# Building a helical binder against STN1

The target is STN1 from seed plants, a subunit of the CST complex, which helps maintain chromosome ends. The sequence used here may be a single domain of it.

Target, STN1: MGPPLHLVHIKILAADLLSLTVLQTSRPSFLRRGRTVTRAELVGIVVSRDRREKFLRFLIDDGTGCVPCVLWLNHQYLNANVSSELSASDPNAEMALKMSEEVCLGTLLRVRGKIVMYRGAIQIAVRDVVLEKDPNVEVLHWLQCVRLAKECYDLPPPSAPGAT

The binder is a 78-residue helical minibinder.

Starting binder: MKGFDKLSPFAKERVNTIVSQAKILIKEADASEEEGKKFVTRKARYLYKFGEISEEDYEIILEIGFEVVKEVIAKRNQ

A model of the two together, with the target as the first chain:
């Protein structure tokens, strides 16, 4: 028995992500066949991008659907780039900037992040991006997505530890 | 019939990927013929839109992909 699905980045096709059941609570929860899922891993082509002051918004399309993704940029350190101080004081800001540079139109990208709700739509709050140069990686991801979906259907829901 | 030999080397690699994914959709994810064809079209369209393949290669990829979708659907129904 692997770890609970809500503790790992599940490999999922865009169509399946976009059709997750959403429990409308103060903190939205997402279910796949009755099981809680919180983090997803997608592989697809970047089909749009929009850089804003606080974040980079982009779309990933894997051929089954189009998923909005938001990568938070540390705007405090982006604004402080006019400062001459070289600093490793915020490696998270440096990593976010580096990841934003990897998001290019027409490229194959692996995206991992938290499943969130924004204005009634499912999207990914990005945690990690990887440029995938080998198209065979896309096919392998799809096989893994299908395998996980089948395992999800055959497993009973995890027992709640007495809460929620 | 296929036109595979006419494709650029890049397009050959990409159509092989697209075909593999379409087969997975149909065989493993139970997709319909329509869903398989939509997938092929969507993937090929992005390659053309972003300038990765020519219009001729785009049309050949559609022909190859649609043929494979039909074949795999037919085998699934046997």
């Amino acid at each position: 028995m692997g770890p609970p699905l809500h503790l790992v980045h599940i490999k999922i096709l865009a169509a399946d992500l976009l059709s997750l059941t959403v429990l409308q609570t103060s903190r939205p929860s997402f279910l796949r066949r009755g099981r809680t899922v919180t983090r997803a891993e997608l592989v697809g082509i970047v089909v749009s991008r929009d850089r804003r002051e606080k974040f980079l918004r982009f779309l990933i399309d894997d051929g089954t659907g189009c998923v909005p993704c938001v990568l938070w940029l540390n705007h405090q350190y982006l604004n402080a780039n006019v400062s001459s101080e070289l600093s490793a004081s915020d490696p998270n800001a440096e990593m976010a900037l580096k990841m934003s540079e990897e998001v290019c139109l027409g490229t194959l990208l692996r995206v991992r992040g938290k499943i969130v709700m924004y204005r009634g739509a499912i999207q990914i709050a990005v945690r990690d991006v990887v440029l995938e140069k080998d198209p065979n990686v896309e096919v392998l991801h799809w096989l893994q997505c299908v395998r996980l979906a089948k395992e999800c259907y055959d497993l009973p829901p995890p027992s709640a530890p007495g809460a929620t | 019939m296929k036109g595979f030999d006419k494709l650029s080397p890049f397009a050959k690699e990409r159509v092989n990927t697209i075909v593999s994914q379409a087969k997975i959709l149909i065989k493993e994810a139970d997709a319909s013929e329509e869903e398989g064809k939509k997938f092929v079209t969507r993937k090929a369209r992005y390659l053309y839109k972003f300038g990765e393949i020519s219009e001729e290669d785009y049309e050949i990829i559609l022909e190859i992909g649609f043929e494979v979708v039909k074949e795999v659907i037919a085998k699934r129904n046997q």

The site combines two surfaces. One is helical, running from the target's Pro135 through Val139, Trp142 and Val146 to Lys150, and binder helix 1 lies along it. The other is built of strands and loops around the target's Val47, Asp61 and Gly63, and faces binder helix 2. Everything said here about structure and binding is a structure prediction model's reasonable guess; nothing has been measured.

Each mutant below starts from the best design so far, and its mutations are kept only if its predicted binding improves.

## Helix 1 along the target's helices

How does T17A/E28N alter the interaction between binder and target? Thr17 packs against the target's Pro135 and Val139, while Glu28 lies against Val146. The interaction is predicted to be greatly diminished, so neither mutation is kept. The pose shifts: Ala17 keeps only Pro135, Asn28 meets Leu143 instead, and the binder's Gln21 loses its hydrogen bond to the target's Glu138. Alanine's smaller side chain probably fills the Val139 contact less well.

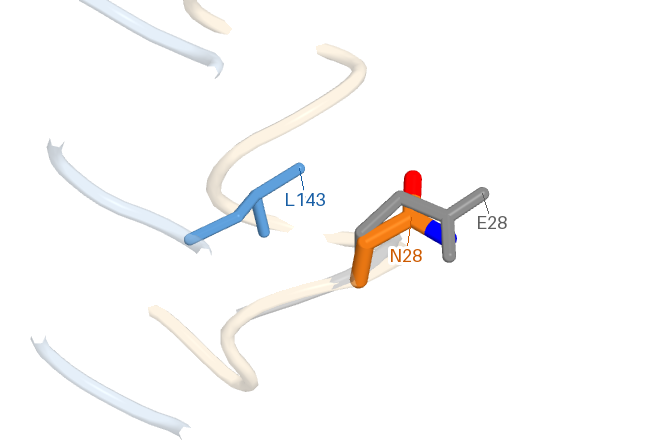
Close-up of E28N, with the old side chain gray, the new one orange and the target's Leu143 blue; the old binder is laid onto the new pose. Only one of the repeated predictions is pictured each time, with dashes for its possible hydrogen bonds; the text follows the consensus of the predictions, so the two can differ.

Is E13Q/E28G/F39A a better binder than the best design so far, agree or disagree? Glu13 touches the target's Pro135, Glu28 touches Val146, and Phe39, on helix 2, covers Gly63 and Trp142. Disagree: it is predicted to bind far worse. The model finds no pose it trusts, so new contacts can't be read. One likely factor is the loss of Phe39's large hydrophobic ring beside Trp142.

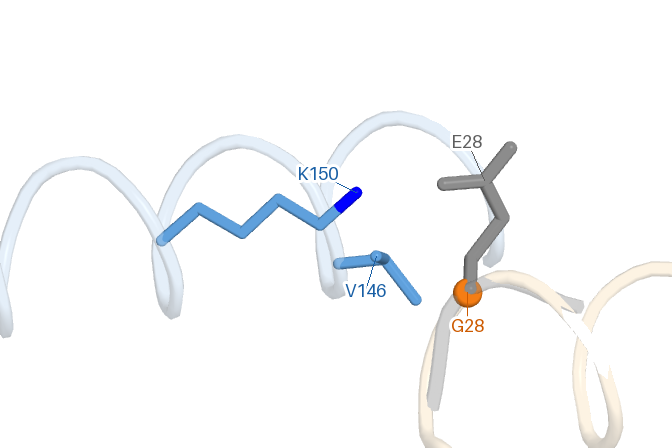
Close-up of E28G laid onto the earlier design's pose, with the target's Val146 and Lys150.

## The surface away from the target

After F10K/E63N, how well does this binder bind? Phe10 on helix 1 and Glu63 on helix 3 have no steady contact with the target. The mutant is predicted to bind better than before, and both mutations carry forward. Neither new residue reaches the target either, though the binder's Phe50 now also meets the target's Ile45. The contacts don't explain the gain; swapping an exposed greasy ring for a charged side chain may simply suit the binder itself.

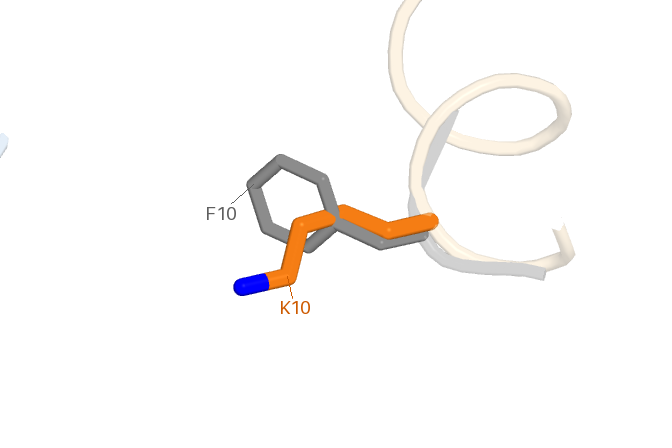
Close-up of F10K, where no target residue is close enough to be drawn.

## Helix 2 against the Asp61 strand

Is Q21R/A29H/Y46R tolerated without loss of affinity? Gln21 hydrogen-bonds to the target's Glu138 and packs on Trp142, Ala29 only grazes Val146, and Tyr46 packs on Val47 and Asp61 with a hydrogen bond to Asp61. No, a large loss of affinity is predicted, with no trustworthy pose. Arginine could in principle pair with either acid, so opposite charge alone seems not to replace what was there.

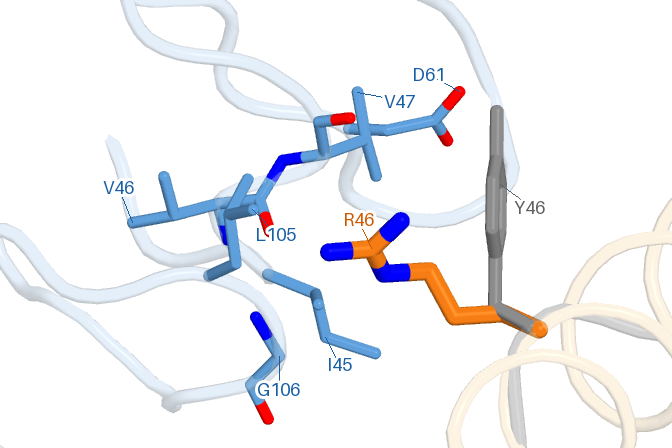
Close-up of Y46R laid onto the earlier design's pose, with the target's Ile45, Val46, Val47, Asp61, Leu105 and Gly106.

How does F39Y/Y46G alter the interaction? Phe39 covers the target's Gly63 and Trp142, and Tyr46 holds Val47 and Asp61. The interaction is predicted to be greatly diminished, and no confident arrangement emerges. Glycine has no side chain with which to replace Tyr46's packing or its hydrogen bond, a likely part of the problem.

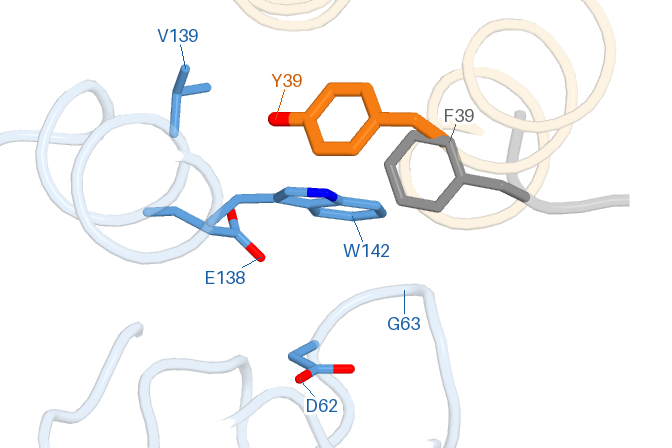
Close-up of F39Y, with the target's Asp62, Gly63, Glu138, Val139 and Trp142.

Does I24E/F39M make a better binder, agree or disagree? Ile24 sits against the target's Leu143, and Phe39 against Gly63 and Trp142. Disagree; the prediction is far worse, again without a reliable pose. Glutamate probably brings an unwelcome charge to a greasy patch, though F39M may contribute too.

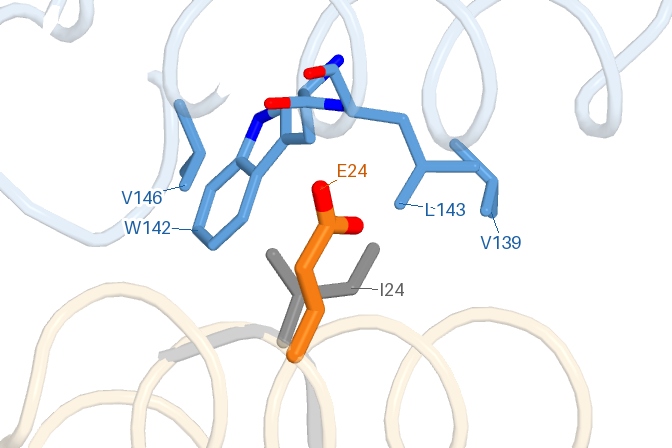
Close-up of I24E laid onto the earlier design's pose, with the target's Val139, Trp142, Leu143 and Val146.

After R42K/Y46F, how well does the binder bind? Arg42 forms a salt bridge with the target's Asp61 and packs on Gly63 and Gly65; Tyr46 hydrogen-bonds to the same Asp61. Probably much less well than before, and the model can't place the complex with confidence. Lysine keeps the positive charge, but phenylalanine lacks the hydroxyl and so can't make tyrosine's side-chain hydrogen bond.

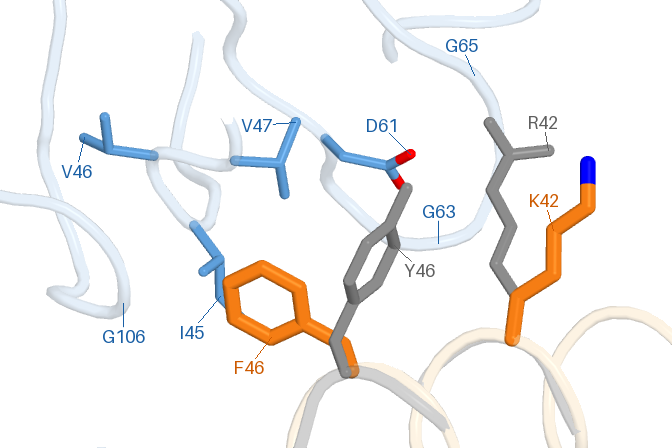
Close-up of R42K and Y46F laid onto the earlier design's pose, with the target's Ile45, Val46, Val47, Asp61, Gly63, Gly65 and Gly106.

## Where both helices meet the target

Is T17V/F39L/R42K tolerated without loss of affinity? Thr17 now touches only the target's Val139, Phe39 covers Gly63 and Trp142, and Arg42 bridges to Asp61 while packing on Gly63 and Gly65. Yes, and affinity is predicted to improve, so all three mutations carry forward. Val17 reaches Pro135 as well as Val139, Leu39 keeps both of its partners, and Lys42 keeps the salt bridge but loses the glycine packing. Valine's greasier side chain plausibly suits its neighbors, but the three changes can't be separated.

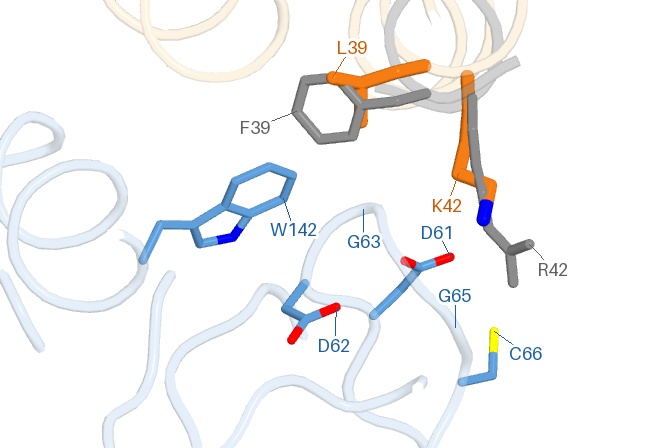
Close-up of R42K and F39L, with the target's Asp61, Asp62, Gly63, Gly65, Cys66 and Trp142.

How does E13K/E28R/Y46K alter the interaction? Glu13 packs on the target's Pro135 but sits near the like-charged Asp134, Glu28 packs on Val146, and Tyr46 holds Ile45, Val47 and Asp61. The interaction is predicted to be greatly diminished, with no dependable pose. Lys13 might have eased the charge clash, yet any such benefit doesn't rescue the mutant; losing Tyr46's aromatic ring is one plausible cause.

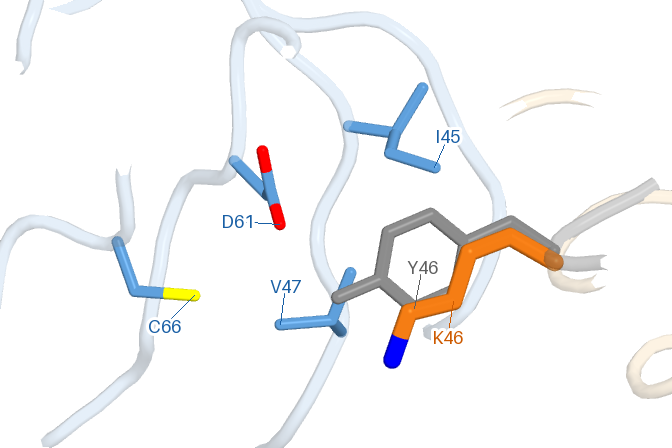
Close-up of Y46K laid onto the earlier design's pose, with the target's Ile45, Val47, Asp61 and Cys66.

## Tyr46 and its neighbors

Is T41V/Y46R a better binder than the best design so far, agree or disagree? Thr41 has no steady target contact, while Tyr46 packs on the target's Ile45, Val47 and Asp61 and hydrogen-bonds to Asp61. Disagree; it is predicted to bind far worse. Arg46 does form a salt bridge with Asp61 but keeps only Val47 as a packing partner. The charge pair apparently doesn't make up for the lost aromatic packing.

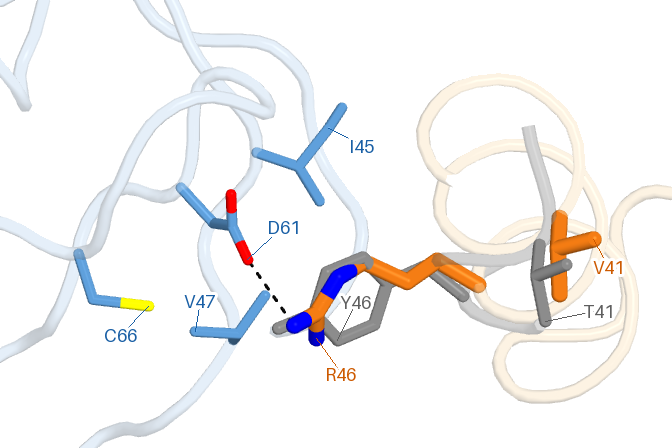
Close-up of Y46R and T41V, with the target's Ile45, Val47, Asp61 and Cys66.

After R14K/Y46E, how well does it bind? Arg14 packs on the target's Pro135, and Tyr46 plays the same role as before. Probably far less well. Lys14 loses its steady contact, and Glu46 sits against Asp61, where two negative charges should repel.

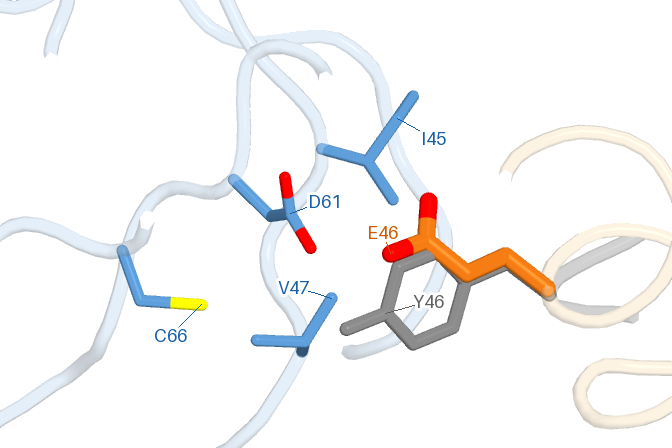
Close-up of Y46E, with the target's Ile45, Val47, Asp61 and Cys66.

## Around the target's Trp142

Is Q21W/L39F tolerated without loss of affinity? Gln21 packs on the target's Trp142, and Leu39 on Gly63 and Trp142. No, a large loss is predicted, and the pose is not trustworthy. Two bulky rings may be too much for the space around Trp142, though the contacts can't confirm it.

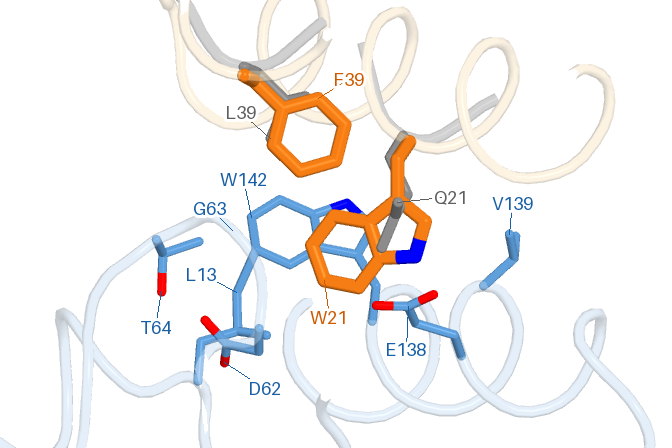
Close-up of Q21W and L39F, with the target's Leu13, Asp62, Gly63, Thr64, Glu138, Val139 and Trp142.

How does S20A/L25E/L39V alter the interaction? Ser20 packs on the target's Val139, Leu25 on Trp142, and Leu39 on Gly63 and Trp142. The interaction is predicted to be greatly diminished. Ala20 keeps Val139, Glu25 still packs on Trp142 and even hydrogen-bonds to it, and Val39 loses Gly63. A charge in this greasy setting is a likely cost that the new hydrogen bond doesn't repay.

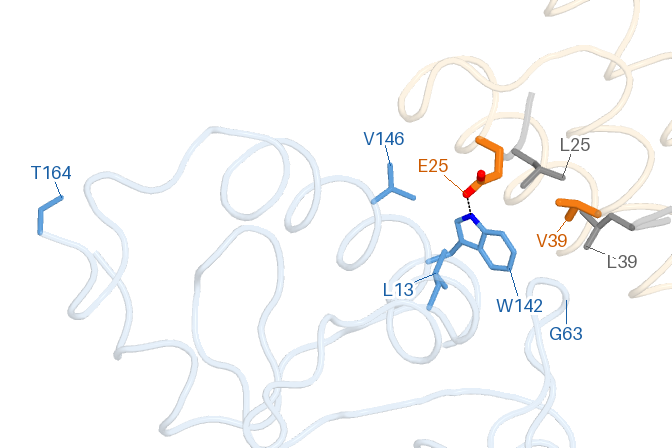
Close-up of L25E and L39V, with the target's Leu13, Gly63, Trp142, Val146 and Thr164.

## The Val139 and Val146 patches

Is V17F/A29L a better binder, agree or disagree? Val17 packs on the target's Pro135 and Val139; Ala29 has no steady contact. Disagree; it is predicted to be about equal, so the best design so far stands. Phe17 adds Asn136 and Leu29 reaches Val146, but Glu13 loses Pro135 and Tyr46 loses Ile45, which may offset the gains.

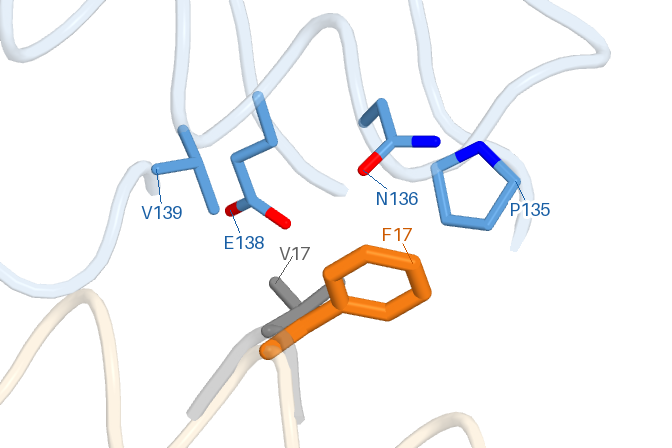
Close-up of V17F, with the target's Pro135, Asn136, Glu138 and Val139.

After S20M/A29L, how well does the binder bind? Ser20 packs on the target's Val139, and Ala29 again has no steady contact. The prediction is better than before, and both mutations are kept. Met20 stays on Val139, Leu29 just grazes Leu13 and Val146, and Lys42 gains a hydrogen bond to Gly63's backbone. Methionine's longer, greasier side chain may suit Val139 better than serine, but the pair isn't separated.

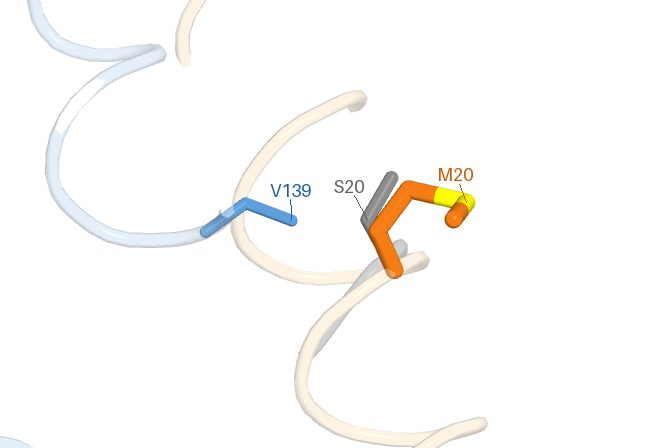
Close-up of S20M, with the target's Val139.

## The overall best design

This last mutant is the best overall, and is predicted to bind far better than the starting design. It carries F10K, E63N, T17V, F39L, R42K, S20M and A29L.

Final binder: MKGFDKLSPKAKERVNVIVMQAKILIKELDASEEEGKKLVTKKARYLYKFGEISEEDYEIILNIGFEVVKEVIAKRNQ

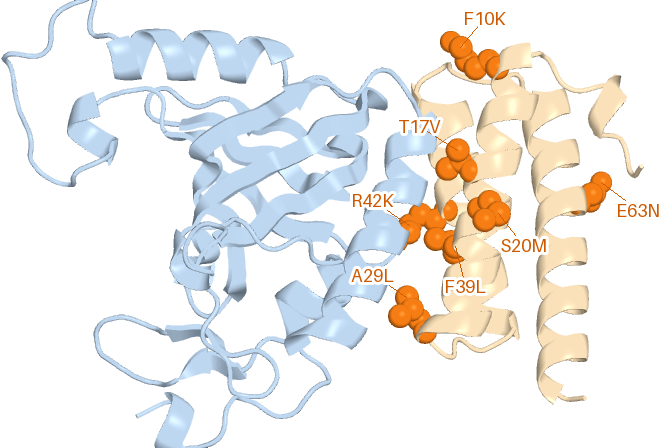
The whole final complex, with the target pale blue, the binder pale orange and the side chains that differ from the start as orange spheres.

## What this target wants from a binder

The predictions favor a greasy stripe on helix 1. Ile24 and Leu25 face the target's Trp142 and Leu143, and glutamate at either appears only in much weaker mutants. Near Pro135 and Val139, valine at 17 and methionine at 20 appear in improved designs, while phenylalanine at 17 brings no net gain in its one mutant.

On helix 2, position 46 gives the most consistent signal: keep tyrosine, which offers both a ring and a hydrogen bond to the target's Asp61. Arginine, lysine, glutamate, glycine and phenylalanine all coincide with large predicted losses, though always alongside another mutation. Position 42 wants a positive charge for Asp61, and lysine can serve. Position 39 wants a sizable hydrophobic side chain over Gly63 and Trp142; leucine and phenylalanine both feature in good designs, while alanine, valine, methionine and tyrosine appear only in weaker ones.

Gln21 and Glu28 are best left alone, since every mutant that changes them is predicted to be far worse, though none isolates them. Avoid charges in the greasy stripe, negative charge beside Asp61, and trusting a salt bridge to replace good packing. Finally, F10K/E63N suggests that residues away from the target deserve attention too.